Interviewer: A glutamate on one strand of our target, a bacterial cupin domain-containing protein, meets both an arginine and a tyrosine from an antibody Fv.

The target is: MFPNKVSIDKASEILKNSPDIFRTFFEHGTLSLELYKPDLIDKQQPHERDEIYIIAGGNARFELENEITEVKTGDFLFVPAKARHRFIDFSNDFSTWVIFYGPAGGEQGSILNHS

The starting Fv is: VH: EVQLVESGGGLVQPGGSLRLSCAASGFTFRGFAMNWVRQAPGKGLEWVGEIKARRDLYTTHYAESVKGRFTISRDDSKNSLYLQMNSLKTEDTAVYYCARGSSSAYDGFKGEHYMDPWGQGTTVTVSS VL: DIVMTQTPLSLSVTPGQPASISCKSSQSLKEDYGSISLNWVLQKPGQSPQRLIYEVSKRASGVPDRFSGSGSGTDFTLKISRVEAEDVGVYYCMQTDKLTTFGQGTKLEIK

Modelled complex:
Amino acid sequence: MFPNKVSIDKASEILKNSPDIFRTFFEHGTLSLELYKPDLIDKQQPHERDEIYIIAGGNARFELENEITEVKTGDFLFVPAKARHRFIDFSNDFSTWVIFYGPAGGEQGSILNHS
Amino acid sequence: EVQLVESGGGLVQPGGSLRLSCAASGFTFRGFAMNWVRQAPGKGLEWVGEIKARRDLYTTHYAESVKGRFTISRDDSKNSLYLQMNSLKTEDTAVYYCARGSSSAYDGFKGEHYMDPWGQGTTVTVSS
Amino acid sequence: DIVMTQTPLSLSVTPGQPASISCKSSQSLKEDYGSISLNWVLQKPGQSPQRLIYEVSKRASGVPDRFSGSGSGTDFTLKISRVEAEDVGVYYCMQTDKLTTFGQGTKLEIK
Repeated sequence: MFPNKVSIDKASEILKNSPDIFRTFFEHGTLSLELYKPDLIDKQQPHERDEIYIIAGGNARFELENEITEVKTGDFLFVPAKARHRFIDFSNDFSTWVIFYGPAGGEQGSILNHS
Repeated sequence: EVQLVESGGGLVQPGGSLRLSCAASGFTFRGFAMNWVRQAPGKGLEWVGEIKARRDLYTTHYAESVKGRFTISRDDSKNSLYLQMNSLKTEDTAVYYCARGSSSAYDGFKGEHYMDPWGQGTTVTVSS
Repeated sequence: DIVMTQTPLSLSVTPGQPASISCKSSQSLKEDYGSISLNWVLQKPGQSPQRLIYEVSKRASGVPDRFSGSGSGTDFTLKISRVEAEDVGVYYCMQTDKLTTFGQGTKLEIK
């Protein structure tokens, strides 16, 4: 067992053979790590917790509230709790790690943002 | 094959308590919200409540008619859903069903199965 | 809570004839990406409920194409183009836009 590593290749294979478009691969405290591969259209609803995406494969456009940006493998996205968001125009090989963490309603306090 | 099997129903006096179980198999139980629905004799379906997946902190919601008296819980390691019923009333007499909910975060795209399947039901009778 | 009102509450149909069941919600159901969380459930005599239609018009696996659903806003309809003997039971509409609620049920019988 490899408690400190989750292989993208192995996780992708497991997800491909599953009837679901997501799968949990790691949990610790409040943190959940999933691999998500949207199919046809991303119908995500706002989540009660803060969320991080790390793009694991392919590319897409990402809608957060009223803003759209392009994303590619290796990109980091932060989505605050309750924000409307989804991937659009994603490539056939698009997949992303998803991390949910913290309390309902999201973490309090300042966000460091280098934009 | 996806299956849900309820158990724990029986006869209980008003004011009493009872705990129902629902055993799940054939799907990734931990990734889905789960529901309890009941049906009083000769009546229609009434939603009792839901419990969400761990990613949504197991948040629960209840119909007003049972709020404060019923508690939904789950054990993902045992693929099991529970309904703890306290302060039972004669109007709680019903067949109780468990049913799979949404995958909550992803709205059930591939393999979308909200309220599919349902269990066979377990009967609760609250009577003096 | 969103109240779901079905009409008729009882329906007696000659085999081979069409049937139509109306479901009206007390408030508009949210449309999200072309989808509305309105479902139809069938409970056959002596059986557990089973899902028939989801997202207004999508048939669950194994449901014959004589069943169709339509609607938006507050008005939804289930149609059976040609009723068969195995279609007897109670039909419920169900919304999941908010906390789940069911219609009162429509009992379908063969005349």

How should we read the variants?

Designer: Structures and outcomes alike come from computation, with nothing measured by experiment. HC and LC mark the antibody's heavy and light chains, each numbered sequentially; other residues are the target's. Each variant is compared with the template, the best design so far.

Interviewer: What about glutamate in place of HC Leu57 and glutamine in place of HC Phe109?

Designer: The leucine rests against Arg49 and Ala104, the phenylalanine against Ile21. The predicted loss is large. No reliable pose emerges, so I can only infer that giving up hydrophobic contact at one or both sites is costly.

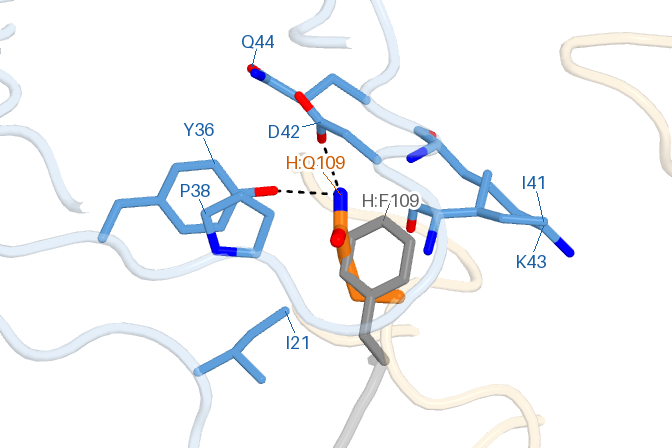
Glutamine (orange) in place of HC Phe109 (gray), with target residues including Ile21, Tyr36 and Lys43 in blue. These views use one predicted model apiece and draw its polar contacts as dashes; some don't hold up in repeat predictions, and the text doesn't count them.

Interviewer: And glycine in place of HC Ala105, with asparagine in place of HC Phe109?

Designer: The alanine grazes Gln44, Gln45, His47 and Phe100, while the ring touches Ile21. The ranking hardly moves. Glycine forms a backbone-to-backbone hydrogen bond with Gln45, perhaps compensating for the asparagine, which finds no lasting partner.

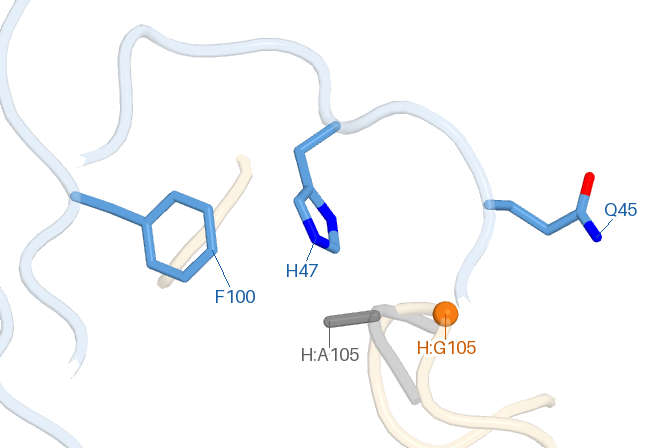
Glycine in place of HC Ala105, near Gln45, His47 and Phe100.

Interviewer: How does tyrosine in place of HC Lys110 fare?

Designer: That lysine also lies against Ile21. Predicted affinity decreases. The pose is too uncertain to explain why, though a rigid ring may fit less well than a flexible, charged chain.

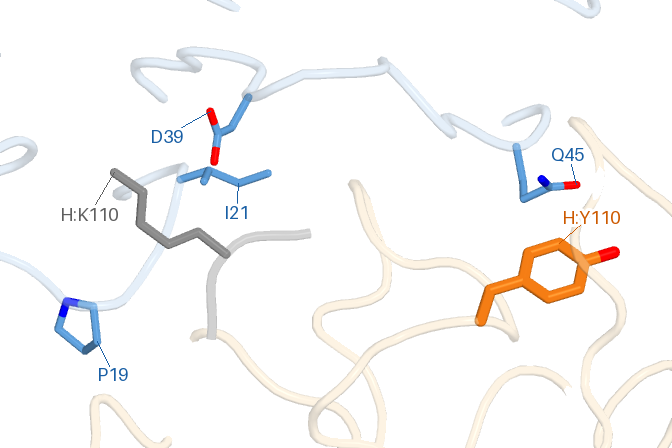
Tyrosine in place of HC Lys110, overlaid on the template's pose near Pro19, Ile21 and Asp39.

Interviewer: What about asparagine in place of HC Ala105?

Designer: Alanine only brushes the patch around His47, and the variant ranks about level. Asparagine fits against Gln45 and His47, hydrogen bonding to His47 and the backbones of Gln45 and Pro46. Those bonds may merely repay the cost of taking an amide out of water.

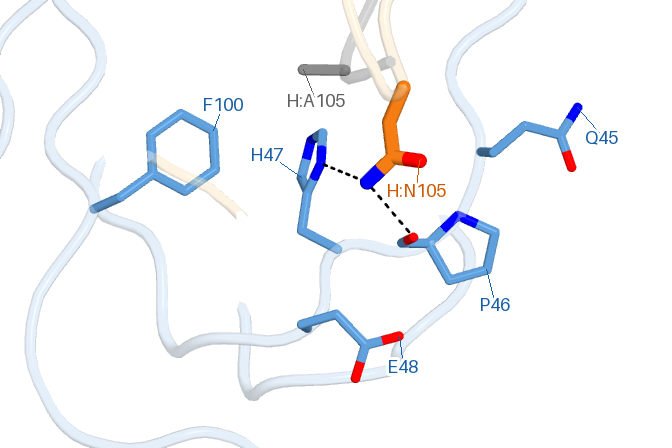
Asparagine in place of HC Ala105, beside Gln45, Pro46 and His47.

Interviewer: Suppose we have arginine in place of LC Tyr33 and phenylalanine in place of LC Ser35?

Designer: The tyrosine leans on Lys43 and Arg86; the serine scarcely reaches Lys43. Predicted affinity is essentially unchanged. Phenylalanine covers Ile41 and Lys43, while arginine touches Arg86 and bonds to the Gln44 backbone. Its positive charge, close to Arg84 and Arg86, may cancel any benefit.

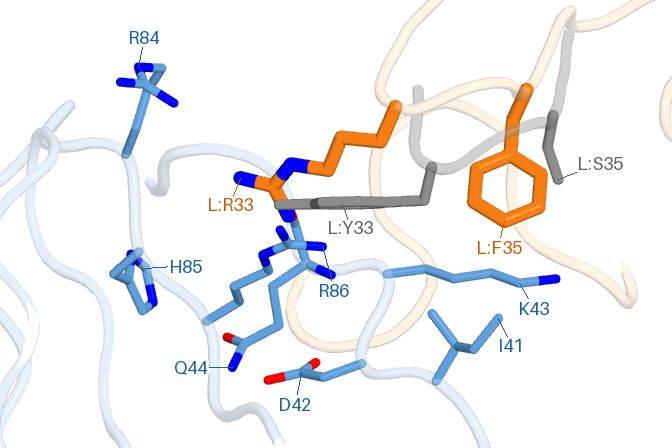
Arginine in place of LC Tyr33 and phenylalanine in place of LC Ser35, with Ile41, Lys43, Arg84 and Arg86.

Interviewer: And serine in place of HC Thr28?

Designer: Threonine hydrogen bonds to Asp20. This variant ranks higher and becomes the template. Serine settles against Arg23, so losing a methyl group may let the loop sit more comfortably. Some contacts elsewhere shift too.

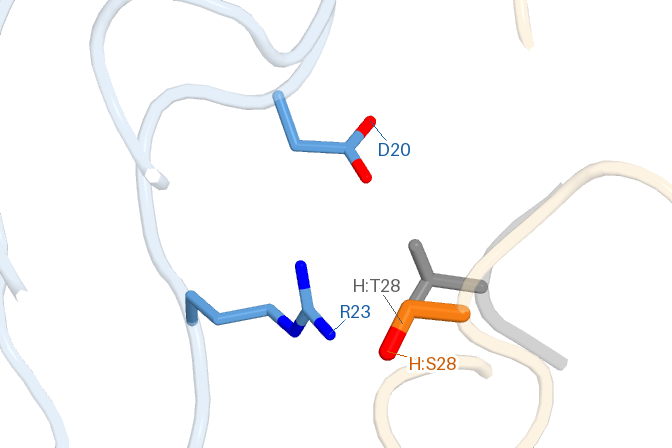
Serine in place of HC Thr28, near Asp20 and Arg23.

Interviewer: What does tryptophan in place of HC Ala105 do?

Designer: In this template, alanine nestles against His47 and Phe100. The predicted effect is strongly negative, with no dependable pose. Since glycine and asparagine are tolerated in earlier variants, the indole probably exceeds the available room.

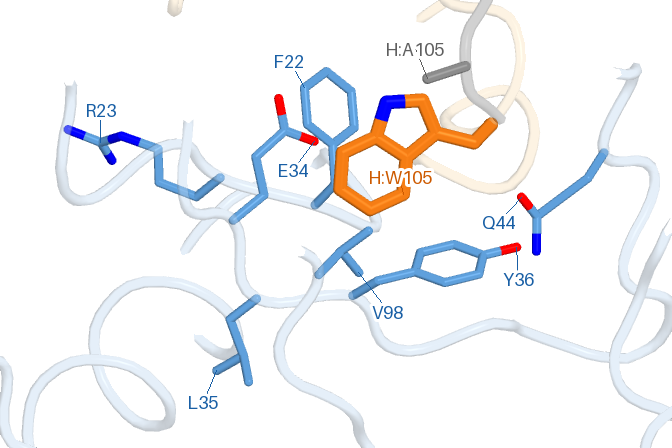
Tryptophan in place of HC Ala105, overlaid on the template's pose among Phe22, Glu34, Tyr36 and Val98.

Interviewer: How about tyrosine in place of both HC Phe32 and HC Phe109?

Designer: The first ring contacts Asp20 and Phe22, and the second now contacts Lys43. There is no real predicted change. Both tyrosines preserve those contacts, and HC Tyr32 adds a hydrogen bond to Asp20, suggesting that the hydroxyls fit but contribute little.

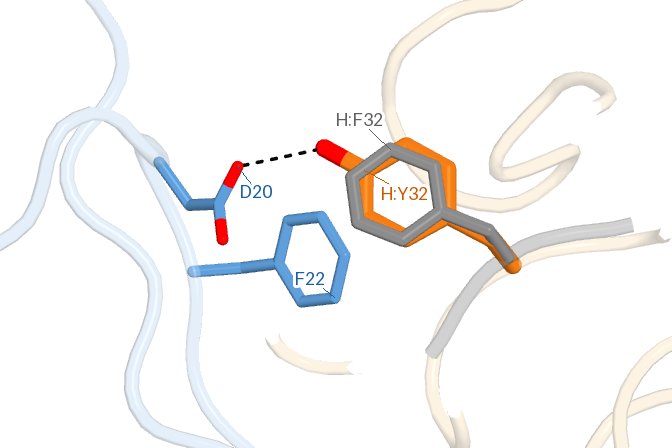
Tyrosine in place of HC Phe32, beside Asp20 and Phe22.

Interviewer: And arginine in place of HC Tyr58, with phenylalanine in place of LC Ser35?

Designer: The tyrosine has no stable partner; the serine now hydrogen bonds to Lys43. This is a predicted gain, and both mutations carry forward. Phenylalanine lies across Ile41 and Lys43, and HC Gly108 gains a backbone-to-backbone bond with Lys43. Arginine makes no persistent contact, so the added hydrophobic packing is a plausible cause, although neither mutation appears alone.

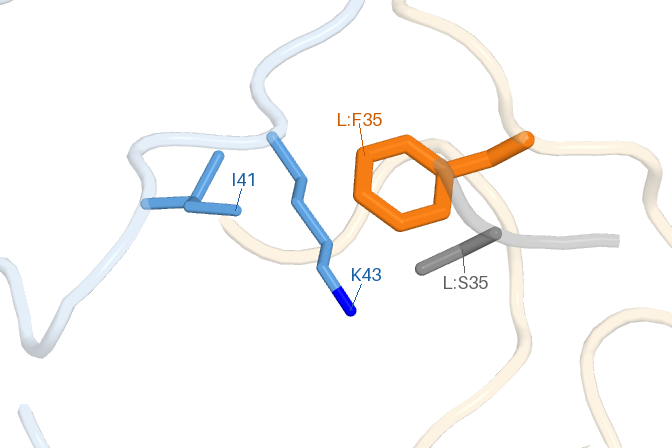
Phenylalanine in place of LC Ser35, with Ile41 and Lys43.

Interviewer: What about glycine in place of HC Ser104 and tyrosine in place of HC Phe109?

Designer: Serine skims His47, and phenylalanine rests on Lys43. The variant ranks alongside the template. Glycine has no lasting contact, while tyrosine keeps Lys43 and hydrogen bonds to Gln45. HC Tyr106 loses touch with Gln44, so small changes may balance out.

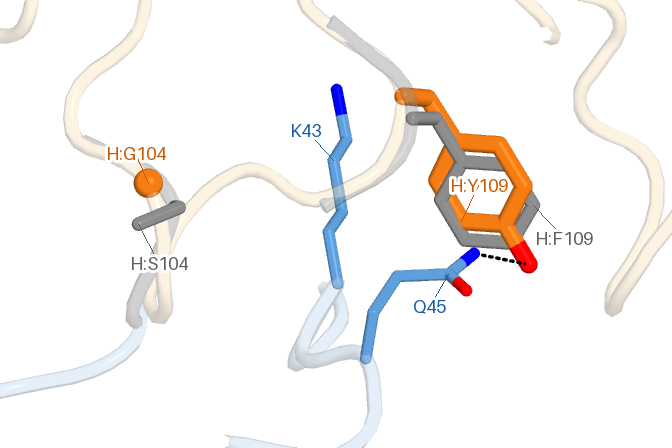
Tyrosine in place of HC Phe109 and glycine in place of HC Ser104, with Lys43 and Gln45.

Interviewer: And phenylalanine in place of HC Arg54, plus glutamate in place of LC Asp32?

Designer: The arginine lies along Glu27 and bonds to the Gly29 backbone. The aspartate hydrogen bonds to Gln45 and forms a salt bridge with Arg84. The variant is expected to be a stronger binder and becomes the template. Glutamate keeps both interactions, and phenylalanine spreads over Glu27, Thr30 and Ser32, though HC Tyr106 leaves Gln44. A flat ring may suit those short side chains, but either mutation could contribute.

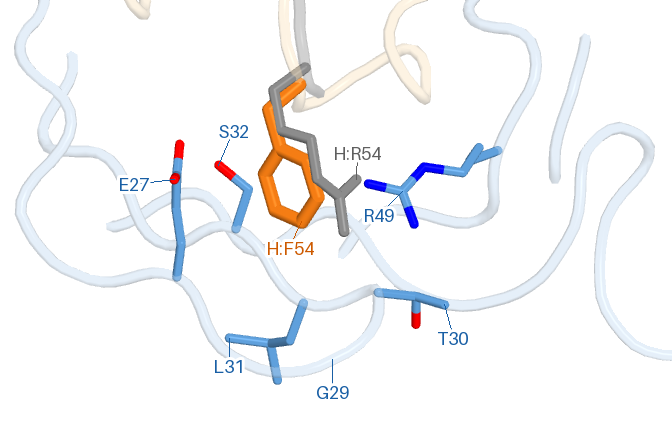
Phenylalanine in place of HC Arg54, near Glu27, Thr30 and Ser32.

Interviewer: What happens with arginine in place of HC Phe54 and glycine in place of HC Ala105?

Designer: The ring covers that same patch, and alanine touches Phe100. Predicted affinity decreases sharply. Arginine pairs with Glu27 and bonds to the Gly29 backbone, but leaves Thr30 and Ser32. Glycine loses Phe100, and LC Lys30 and LC Glu32 both release Gln45. Glycine's earlier tolerance points toward the missing ring, without proving it.

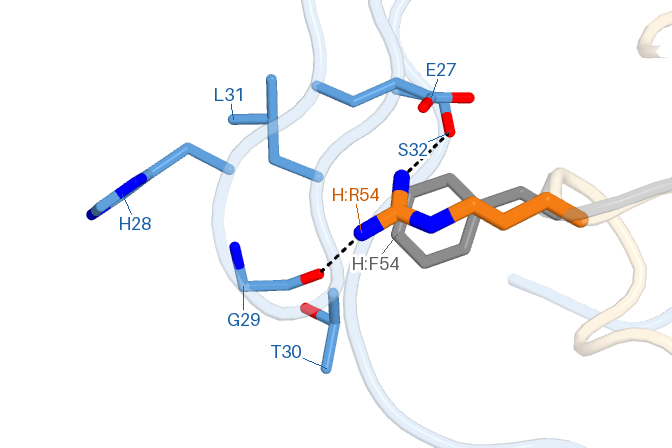
Arginine in place of HC Phe54, with Glu27, Gly29, Thr30 and Ser32.

Interviewer: And arginine in place of HC Phe54 with lysine in place of HC Arg55?

Designer: Next to the ring's patch, HC Arg55 touches Phe100, forms a salt bridge with Glu34 and bonds through its backbone to Arg49. The variant ranks lower. Lysine preserves all three, and the new arginine pairs with Glu27, but HC Tyr106 loses Val98 and LC Lys30 loses Gln45. Again, I suspect the ring's absence.

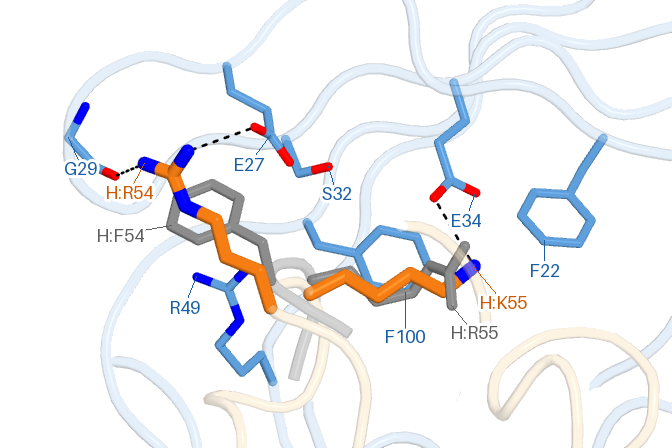
Lysine in place of HC Arg55 and arginine in place of HC Phe54, with Glu27, Glu34, Arg49 and Phe100.

Interviewer: How about glutamine in place of HC Arg30 and aspartate in place of LC Phe35?

Designer: The arginine touches Thr24 and forms a salt bridge with Glu27; the ring covers Ile41 and Lys43. There is a large predicted loss. Glutamine keeps only Thr24, and aspartate trades packing for a salt bridge with Lys43. Among other shifts, HC Arg58 picks up Glu27, while light-chain hydrogen bonds to Gln45 and Arg84 disappear. The new charge pairs apparently cannot replace what is lost.

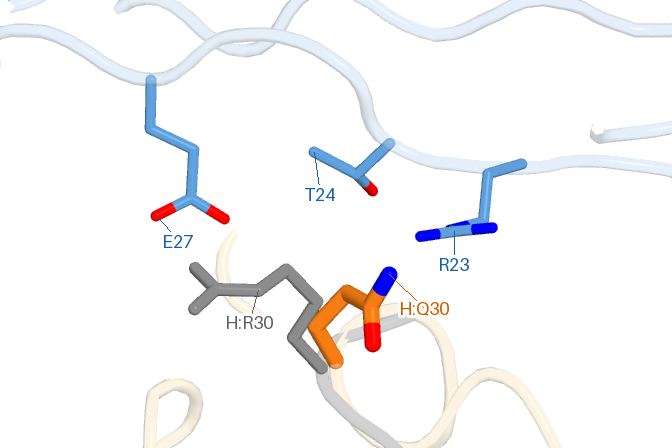
Glutamine in place of HC Arg30, near Arg23, Thr24 and Glu27.

Interviewer: What of arginine in place of HC Phe54 with aspartate in place of HC Ala105?

Designer: The ring spans Glu27, Thr30 and Ser32, and alanine meets Phe100. This ranks far lower. Arginine again pairs with Glu27, and aspartate bonds to His47 and the Gln45 backbone, but contacts elsewhere break, including the salt bridge from LC Glu32 to Arg84. Partly burying a charge may compound the loss of the ring.

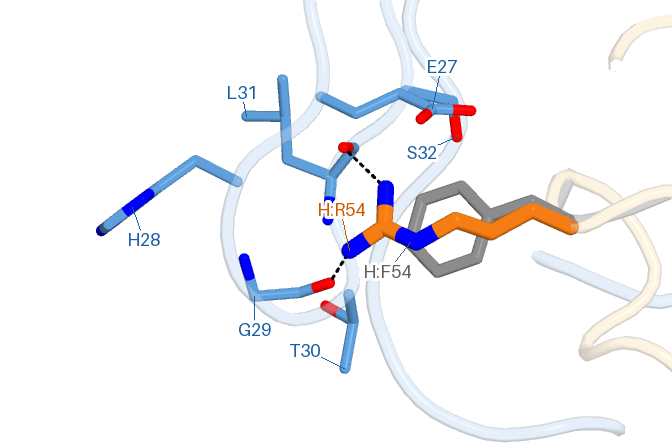
Arginine in place of HC Phe54, beside Glu27, Gly29 and Leu31.

Interviewer: And tryptophan in place of HC Leu57, with tyrosine in place of HC Phe109?

Designer: Leucine rests on Arg49, phenylalanine on Lys43 and Gln45. The variant is expected to be a much weaker binder. Tryptophan reaches Thr30, Arg49 and Pro103, but tyrosine only grazes its partners, HC Arg55 loses packing against Glu34, and LC Lys30 releases Gln45. Since this tyrosine appears in two neutral variants, tryptophan's bulk is the likelier cause.

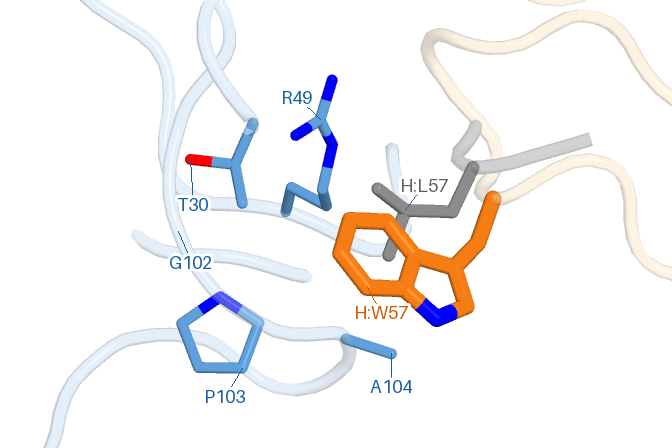
Tryptophan in place of HC Leu57, near Thr30, Arg49 and Pro103.

Interviewer: Which design ranks highest overall?

Designer: The one carrying HC Ser28, HC Phe54, HC Arg58, LC Glu32 and LC Phe35. It ranks far above the start, with moderate confidence in its predicted interface.

Its sequence is: VH: EVQLVESGGGLVQPGGSLRLSCAASGFSFRGFAMNWVRQAPGKGLEWVGEIKAFRDLRTTHYAESVKGRFTISRDDSKNSLYLQMNSLKTEDTAVYYCARGSSSAYDGFKGEHYMDPWGQGTTVTVSS VL: DIVMTQTPLSLSVTPGQPASISCKSSQSLKEEYGFISLNWVLQKPGQSPQRLIYEVSKRASGVPDRFSGSGSGTDFTLKISRVEAEDVGVYYCMQTDKLTTFGQGTKLEIK

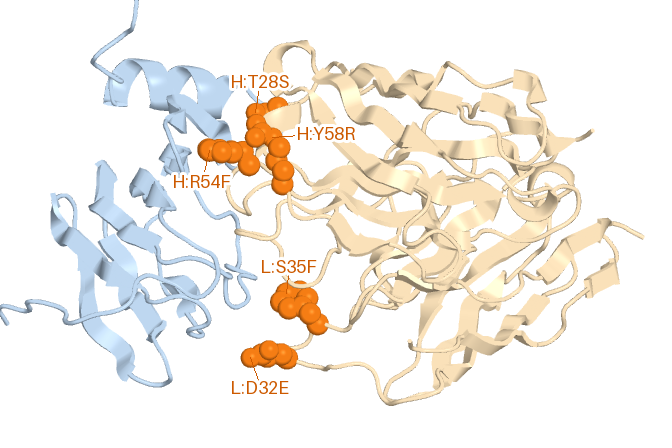
The final complex, with the target pale blue, the antibody pale orange and the changed side chains as orange spheres.

Interviewer: So what does this target want from a binder?

Designer: The predictions favor aromatic rings at HC 54, over Glu27, Thr30 and Ser32, and at LC 35, over Ile41 and Lys43, though both come from paired mutations. Serine at HC 28 is the only predicted gain isolated by a single mutation.

The favored interface also holds Glu34 with HC Arg55 and HC Tyr106, Glu27 with HC Arg30, and Arg84 with an acid at LC 32. It keeps leucine at HC 57, lysine at HC 110 and a small, neutral residue at HC 105, while HC 109 seems more forgiving.

The predictions argue against tryptophan at HC 105 and, less directly, against tryptophan at HC 57 or an acid at either position. Extra hydrogen bonds often bring no predicted gain, and every variant that trades the ring at HC 54 or LC 35 for a salt bridge ranks lower.